User: What is the target, and where does the binder sit on it?

The target sequence is: MRLRGVKILSGRTFRYYQCNSFGCRSGSILLLISRGTTVEPVVGFIVTKKVGSAVKRNKVRRKLRGLLPFLVSMKKLLNRAYIFIPSPASVFSDFSAMREDVLSCLERAGRSH

The starting nanobody is: DVQLVESGGGLVQPGGSLRLSCAASGDVASIYNTGWYRQAPGKQRELVATISFLGATLYADSVKGRFTISRDNAKNTVYLQMNSLRPEDTAVYYCNAGAAYEGEPEKEYWGQGTLVTVSS

Folding the sequences together gives this model.
């Protein structure tokens, strides 16, 4: 399955990359990035019940998914798996703040890995 | 920083069981995964099992069905239940944790290891 042209993590590969990735934290975002390369960029989203009601979780999911076209156009996604894990505070993040947090994680990961 | 302390190693006969514990202290809220690695004499350190902060688990093929990783969040402790032990499970077992801090590169922490010997 693809979202905005980006392959989406599913099933066993989703569990694998939760356990076999390094993490980067900025603001309300934890980003897990696979240690190994993939054939193409692959993304996943985990919005837990701690974020809030179903309505609040869906709003956060829509903001995160809305970042994908920007990340693709700016060539920020490498051939790796990326798992976006928003904290409860993300309910109060607007799109621009969330974008800056994700970009900060991606930039730091590039310097370290 | 995070400190990891392993316990529960020892000598056990083939077919026996042991439970390893890895108690974490310090910046435990920064941990995004915890796992067990093992190293037998003359061999490379290998992954045994991992558990993410969200409860996802991953096992090496050689231990699937025999070993179970679990977490007690109230105690900040990760367990490895090892059943049906075999001589080839003999190794020093190390606890490992990955942590992510605001504005810094990720860090990896290791315990000092606990010896498991499976022998008649």
């Amino acid at each position: 399955m693809r979202l905005r042209g980006v392959k989406i993590l599913s099933g066993r590969t989703f569990r694998y990359y939760q356990c076999n990735s390094f993490g980067c934290r900025s603001g309300s975002i934890l980003l897990l990035i696979s240690r190994g390369t993939t054939v193409e960029p692959v993304v996943g989203f985990i919005v837990t019940k701690k974020v809030g009601s179903a309505v609040k979780r869906n709003k956060v999911r829509r903001k995160l998914r809305g970042l994908l076209p920007f990340l693709v156009s700016m060539k920020k996604l490498l051939n790796r798996a990326y798992i976006f894990i928003p904290s409860p505070a993300s309910v109060f993040s607007d799109f621009s703040a969330m974008r800056e947090d994700v970009l900060s994680c991606l930039e730091r990961a590039g310097r370290s890995h | 920083d995070v400190q990891l302390v392993e316990s529960g190693g020892g000598l056990v006969q083939p077919g026996g069981s042991l439970r390893l514990s890895c108690a974490a202290s310090g910046d435990v809220a920064s941990i995004y995964n915890t796992g067990w690695y093992r190293q037998a004499p003359g061999k490379q350190r290998e992954l045994v099992a991992t558990i993410s902060f969200l409860g996802a688990t991953l096992y090496a093929d050689s231990v699937k069905g025999r070993f179970t990783i679990s977490r007690d969040n109230a105690k900040n402790t990760v367990y490895l239940q090892m059943n049906s032990l075999r001589p080839e499970d003999t190794a020093v077992y190390y606890c490992n944790a990955g942590a992510a801090y605001e504005g810094e590169p990720e860090k990896e922490y290791w315990g000092q290891g606990t010896l498991v010997t499976v022998s008649s």

Reply: The target is the protein component of ribonuclease P from Neorickettsia. The nanobody's CDR2 meets the target's helical Y16, Q18 and C19, along with hydrophobic L30, I46 and I85. CDR1 and CDR3 lie along the target's stretch from F22 to G27. Numbering runs sequentially along each chain, without an antibody scheme. Every structure and binding outcome here is computed, and nothing is measured.

User: The starting nanobody is the reference until a candidate beats it. What happens with A to Y at position 56 and E to L at position 102?

Reply: Predicted binding is greatly reduced. In CDR2, Y56 keeps alanine's contact with the target's Q18 and reaches R15. In CDR3, L102 lies against the target's R25, S26 and G27 but lacks glutamate's hydrogen bond to the G27 backbone. The binder's F53 also leaves the target's L30. The added bulk may not make up for these losses.

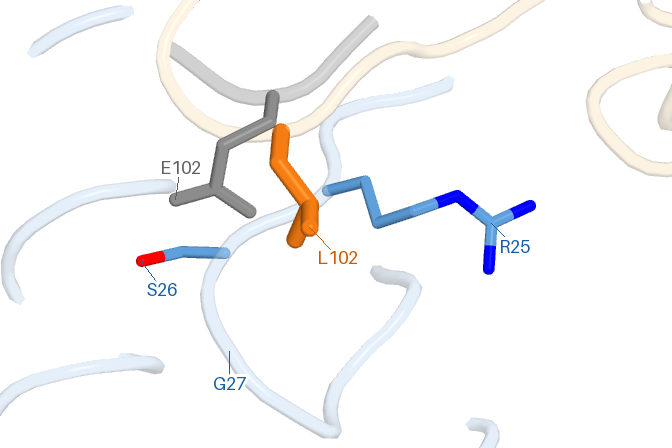
E to L at position 102 near the target's R25, S26 and G27, with the old side chain gray, the new one orange and target residues blue. Here and below, any dashes link polar atoms that lie close in one sampled model; a bond that most other predictions lack is treated as absent in the text.

User: What about A to D at position 56 with Y to V at position 101?

Reply: This candidate comes out far behind in the prediction. D56 forms a salt bridge with the target's R15 and a hydrogen bond to Q18, while V101, like the tyrosine, only grazes the target's R25. The binder's F53 again loses L30, which may outweigh the new polar contacts.

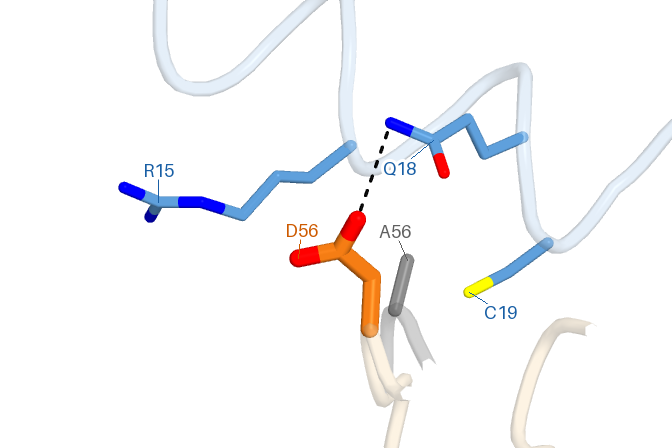
A to D at position 56, with the target's R15, Q18 and C19.

User: And S to Y at position 52 with L to T at position 54?

Reply: The pair is predicted to impair binding severely, and no reliable pose emerges. In the reference, S52 hydrogen-bonds to the target's Q18 and L54 rests against its I46. Tyrosine may be too large for the serine's place, and threonine offers less hydrophobic surface than leucine.

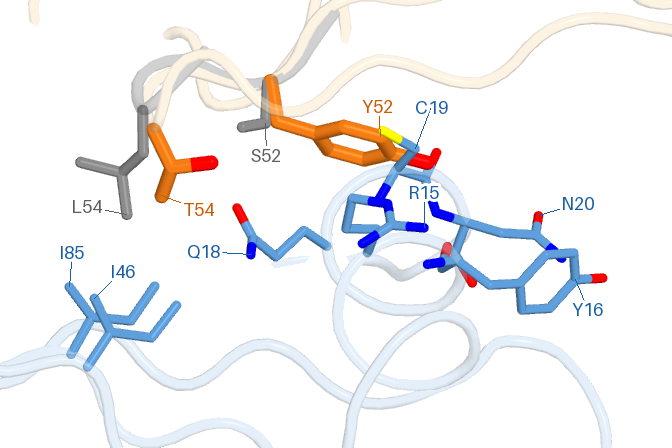
S to Y at position 52 and L to T at position 54, laid onto the reference pose near the target's Q18, C19 and I46.

User: Suppose we take S to N at position 52 and F to N at position 53.

Reply: Predicted binding falls sharply, and the binder's placement is uncertain. Besides changing the serine that bonds to Q18, this removes the ring that covers the target's L30 and I85. A polar amide probably suits that greasy patch poorly.

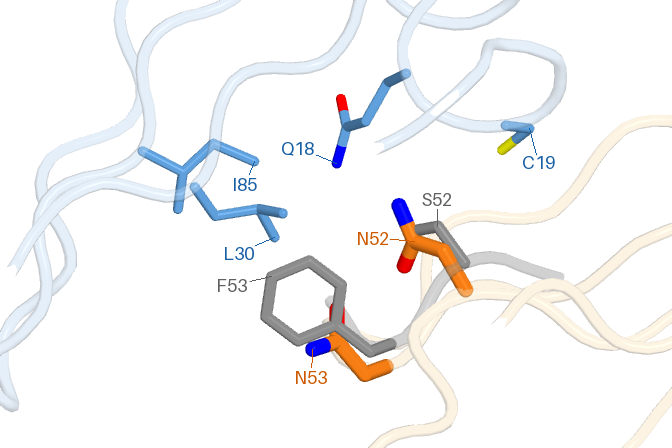
S to N at position 52 and F to N at position 53, with the target's Q18, C19, L30 and I85.

User: How do Y to F at position 32 and P to Y at position 105 fare?

Reply: They are far inferior by the score. In CDR1, F32 still touches the target's F22, G23 and L32 but has no hydroxyl to bond to the G23 backbone. Where proline brushed the target's S112, Y105 contacts R108, R111 and S112. The binder's E106 gains a hydrogen bond to G23 and a salt bridge with R35. These contacts do not readily explain the drop.

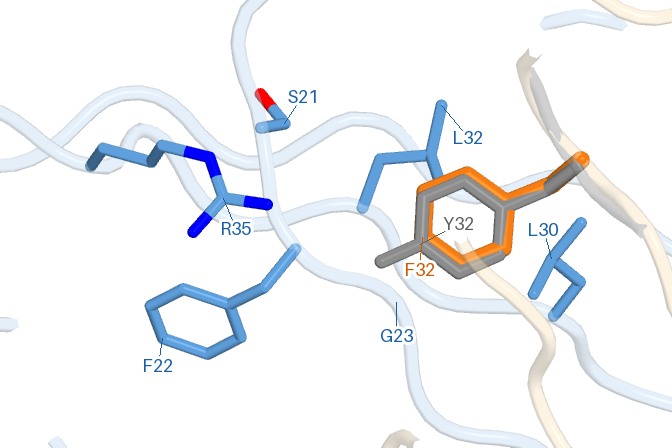
Y to F at position 32, with the target's F22, G23 and L32.

User: What follows from F to N at position 53 and A to M at position 100?

Reply: The mutations are predicted to weaken binding greatly, with no dependable pose. The ring over L30 and I85 is gone again. The reference's A100 sits against the target's G23 and C24 and bonds through its backbone to R25, so methionine might crowd that strand.

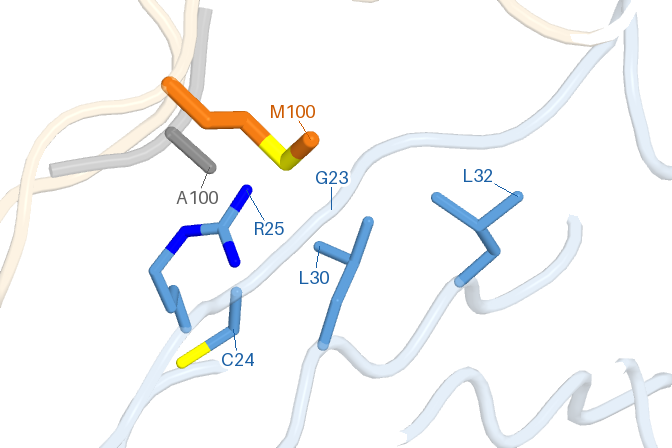
A to M at position 100, with the target's G23, C24 and R25.

User: And Y to I at position 32 plus A to R at position 56?

Reply: That candidate falls far behind in the prediction and has no trustworthy pose. Isoleucine lacks the flat ring that meets the target's F22, G23 and L32. Arginine puts a long, positive side chain where alanine touched Q18, near the target's positive R15. Either could be responsible.

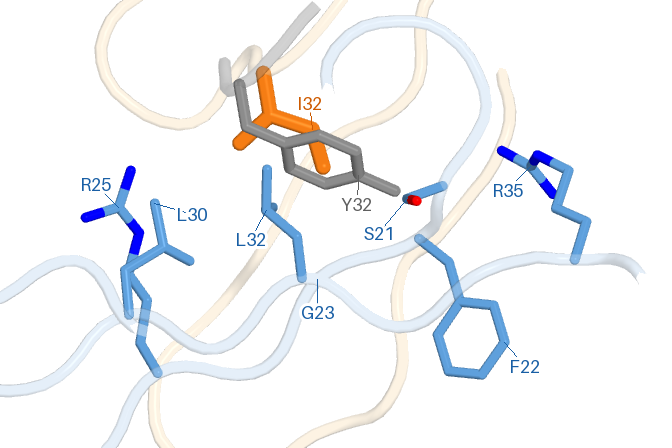
Y to I at position 32, with the target's F22, G23 and L32.

User: What do L to I at position 58 and E to D at position 104 do?

Reply: Predicted binding is reduced. I58 contacts the target's Y16 and C19 just as leucine does, and D104 makes a backbone hydrogen bond to the target's R108, which glutamate only skims. The contacts leave the decline unexplained.

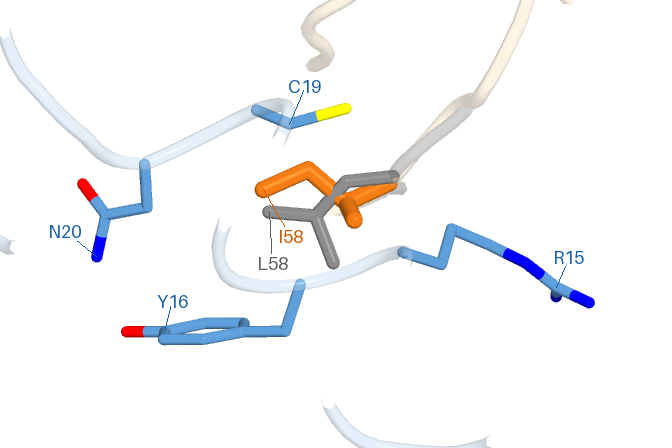
L to I at position 58, with the target's Y16 and C19.

User: How about E to W at position 102 and G to W at position 103?

Reply: The result is much inferior by the score. W102 touches the target's R25 and G27 and makes a backbone bond to its R108, but loses the S26 contact and the bond to G27. W103 finds no stable partner, whereas glycine lightly touches R25 and R108. The binder's E108 gains a salt bridge with the target's R35, yet this loop may accommodate such large rings poorly.

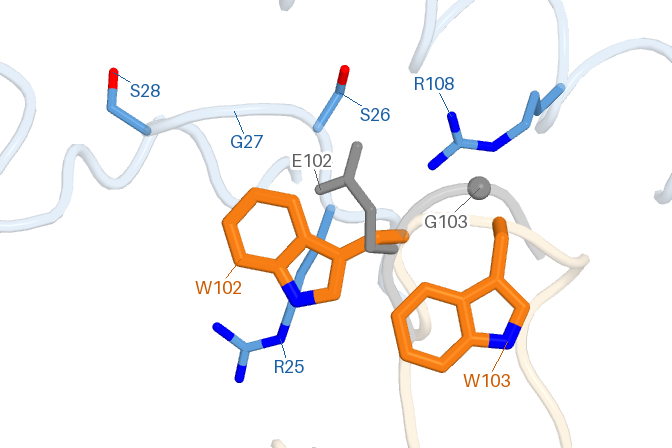
E to W at position 102 and G to W at position 103, with the target's R25, S26, G27 and R108.

User: What about G to L at position 98 and Y to F at position 101?

Reply: Predicted binding is improved, and both mutations enter the reference. L98 just reaches the target's R35, where glycine has no lasting contact, and F101 grazes R25 as before. The binder's E106 gains a salt bridge with R35, while its A100 loses contact with G23. The benefit may be indirect, through the shape of CDR3.

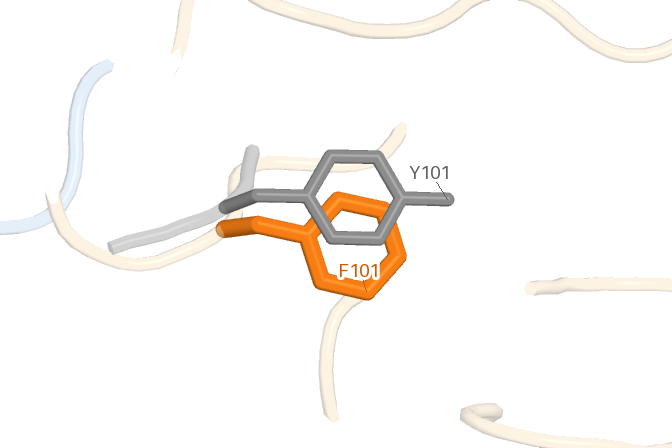
Y to F at position 101, with no target residue close enough to be drawn.

User: From there, what happens with F to V at position 53 and L to E at position 98?

Reply: This is predicted to weaken binding. V53 no longer holds the target's L30 and I85, probably because it is too short. E98 forms a salt bridge with R35, but the binder's E106 loses its own and bonds to the target's H113 instead. One salt bridge simply replaces another while hydrophobic contact is lost.

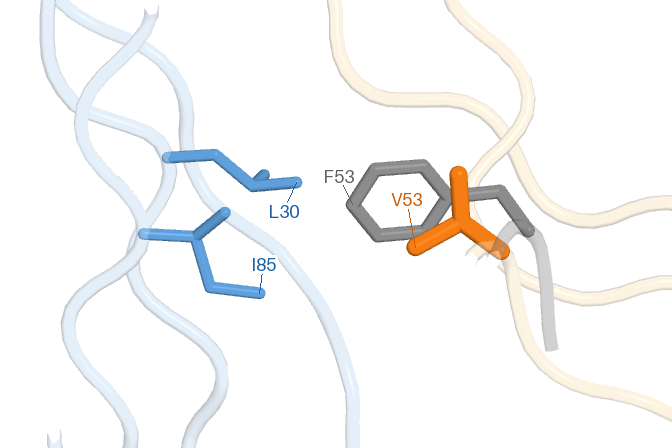
F to V at position 53, with the target's L30 and I85.

User: And L to A at position 58 with A to G at position 100?

Reply: Predicted binding drops steeply, and the pose cannot be assigned with confidence. Both mutations trim contacting side chains: L58 covers the target's Y16 and C19, and A100 touches its C24. Glycine may also loosen the backbone that bonds to R25.

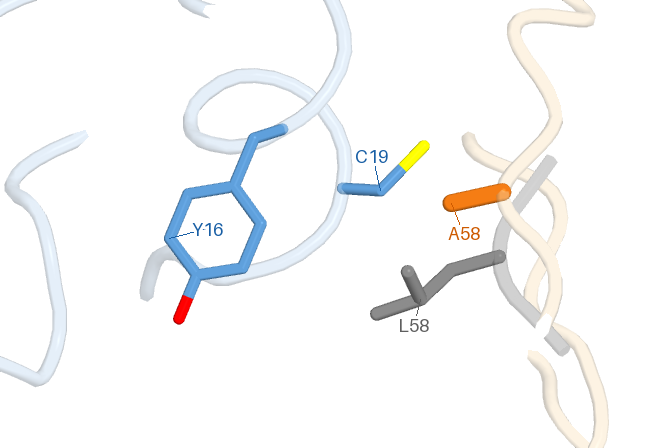
L to A at position 58, with the target's Y16 and C19.

User: What of L to F at position 54 and A to Y at position 100?

Reply: They come out far behind in the prediction, without a credible pose. Aromatic rings replace the leucine against the target's I46 and the alanine against its C24. Either place may lack room for a ring.

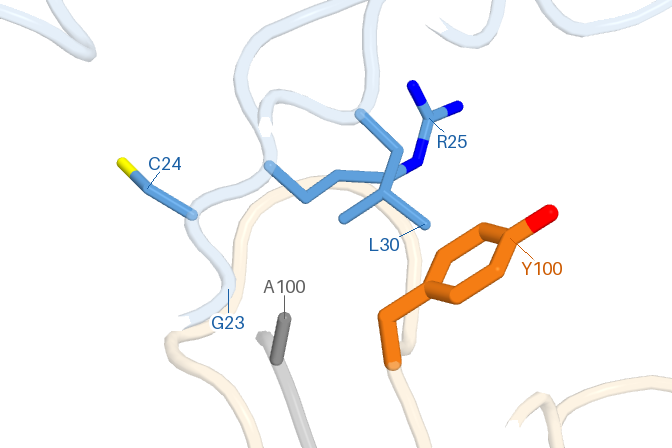
A to Y at position 100, with the target's G23, C24 and R25.

User: How do N to L at position 33 and E to D at position 102 compare?

Reply: This candidate is superior by the score and becomes the reference. L33 trades asparagine's hydrogen bond to the target's C19 backbone for a nonpolar contact with that residue. D102 preserves the S26 contact and the bond to the G27 backbone, and the binder's G103 gains a backbone-to-backbone bond with R25. The shorter acid may draw the loop closer, though either mutation could supply the gain.

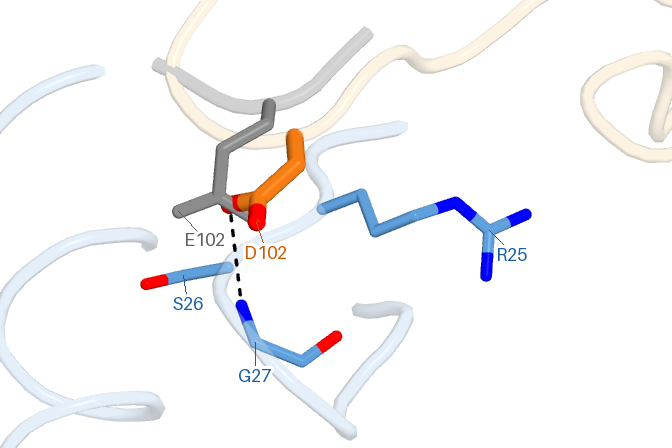
E to D at position 102, with the target's R25, S26 and G27.

User: What happens with S to P at position 52 and D to V at position 102?

Reply: Predicted binding is greatly reduced, and the pose shifts. P52 loses serine's bond to the target's Q18. V102 leaves S26 and G27 for another patch, including the target's L9, Y17 and I46. The binder's L33 loses C19, and its F53 loses L30 and I85. Removing both polar side chains probably helps dislodge the binder.

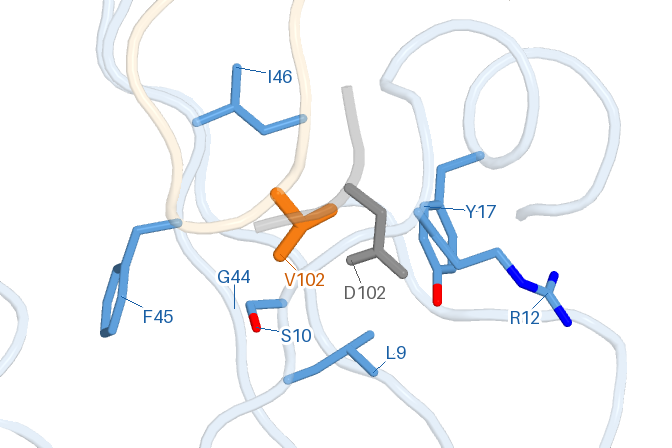
D to V at position 102, with the old binder laid onto the new pose near the target's L9, S10, Y17 and I46.

User: And Y to F at position 32 with L to K at position 98?

Reply: The pair is predicted to improve binding and joins the reference. F32 keeps contact with the target's G23 and L32 while giving up the tyrosine's bonds to the S21 and G23 backbone. K98 brings a positive charge near the target's positive R35, which leucine only brushed. Neither change obviously explains the gain. F32 also appears in the poor candidate with Y105, so its partner mutation or the background seems to matter.

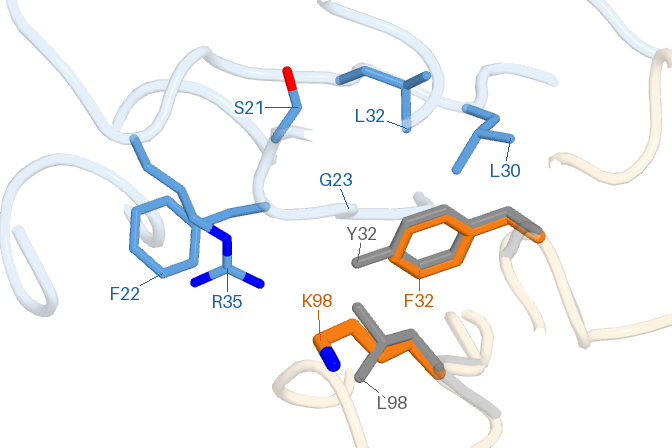
Y to F at position 32 and L to K at position 98, with the target's G23, L32 and R35.

User: What about A to N at position 100 and F to L at position 101?

Reply: These are predicted to impair binding strongly. N100 keeps the target's C24 and the backbone bond to R25, and adds contact and a hydrogen bond with G23. L101 still only skims R25, but the binder's E104 loses its backbone bond to the target's R108. The mutations may reshape the loop unfavorably.

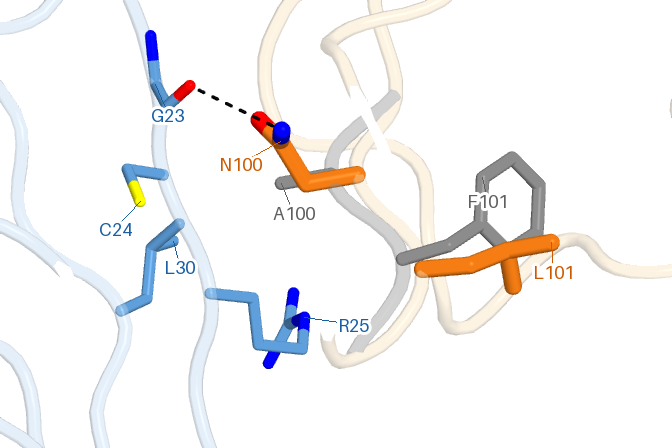
A to N at position 100 and F to L at position 101, with the target's G23, C24 and R25.

User: Which design is best overall, and what does this target want?

Reply: The best carries F32, L33, K98, F101 and D102. It is far superior to the start by the score, with a confidently predicted interface.

Its sequence is: DVQLVESGGGLVQPGGSLRLSCAASGDVASIFLTGWYRQAPGKQRELVATISFLGATLYADSVKGRFTISRDNAKNTVYLQMNSLRPEDTAVYYCNAKAAFDGEPEKEYWGQGTLVTVSS

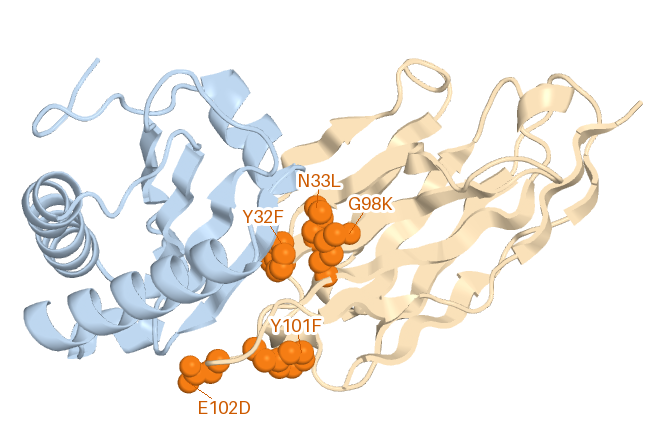
The final complex, with the target pale blue, the binder pale orange and the side chains that differ from the start as orange spheres.

Because mutations come in pairs, the preferences at single positions are inferences. In CDR2, the predictions favor a small hydrogen-bonding S52 and a compact A56 beside the target's Q18, an aromatic F53 over L30 and I85, and leucines at 54 and 58 against I46 and the Y16 and C19 patch. In CDR1, they favor a ring at 32 against the target's G23 and L32, and accept leucine at 33 against C19.

In CDR3, they favor alanine at 100 against the target's C24, glycine at 103 beside R25, and an acid at 102 that bonds to the G27 backbone. The binder's E106 supplies a salt bridge to R35, while position 98 accepts leucine or lysine.

The predictions argue against shrinking F53 or L58, replacing S52 or A100, enlarging A56, and putting hydrophobic side chains at 102. Extra contacts seldom appear to pay when they disturb those already holding the binder in place.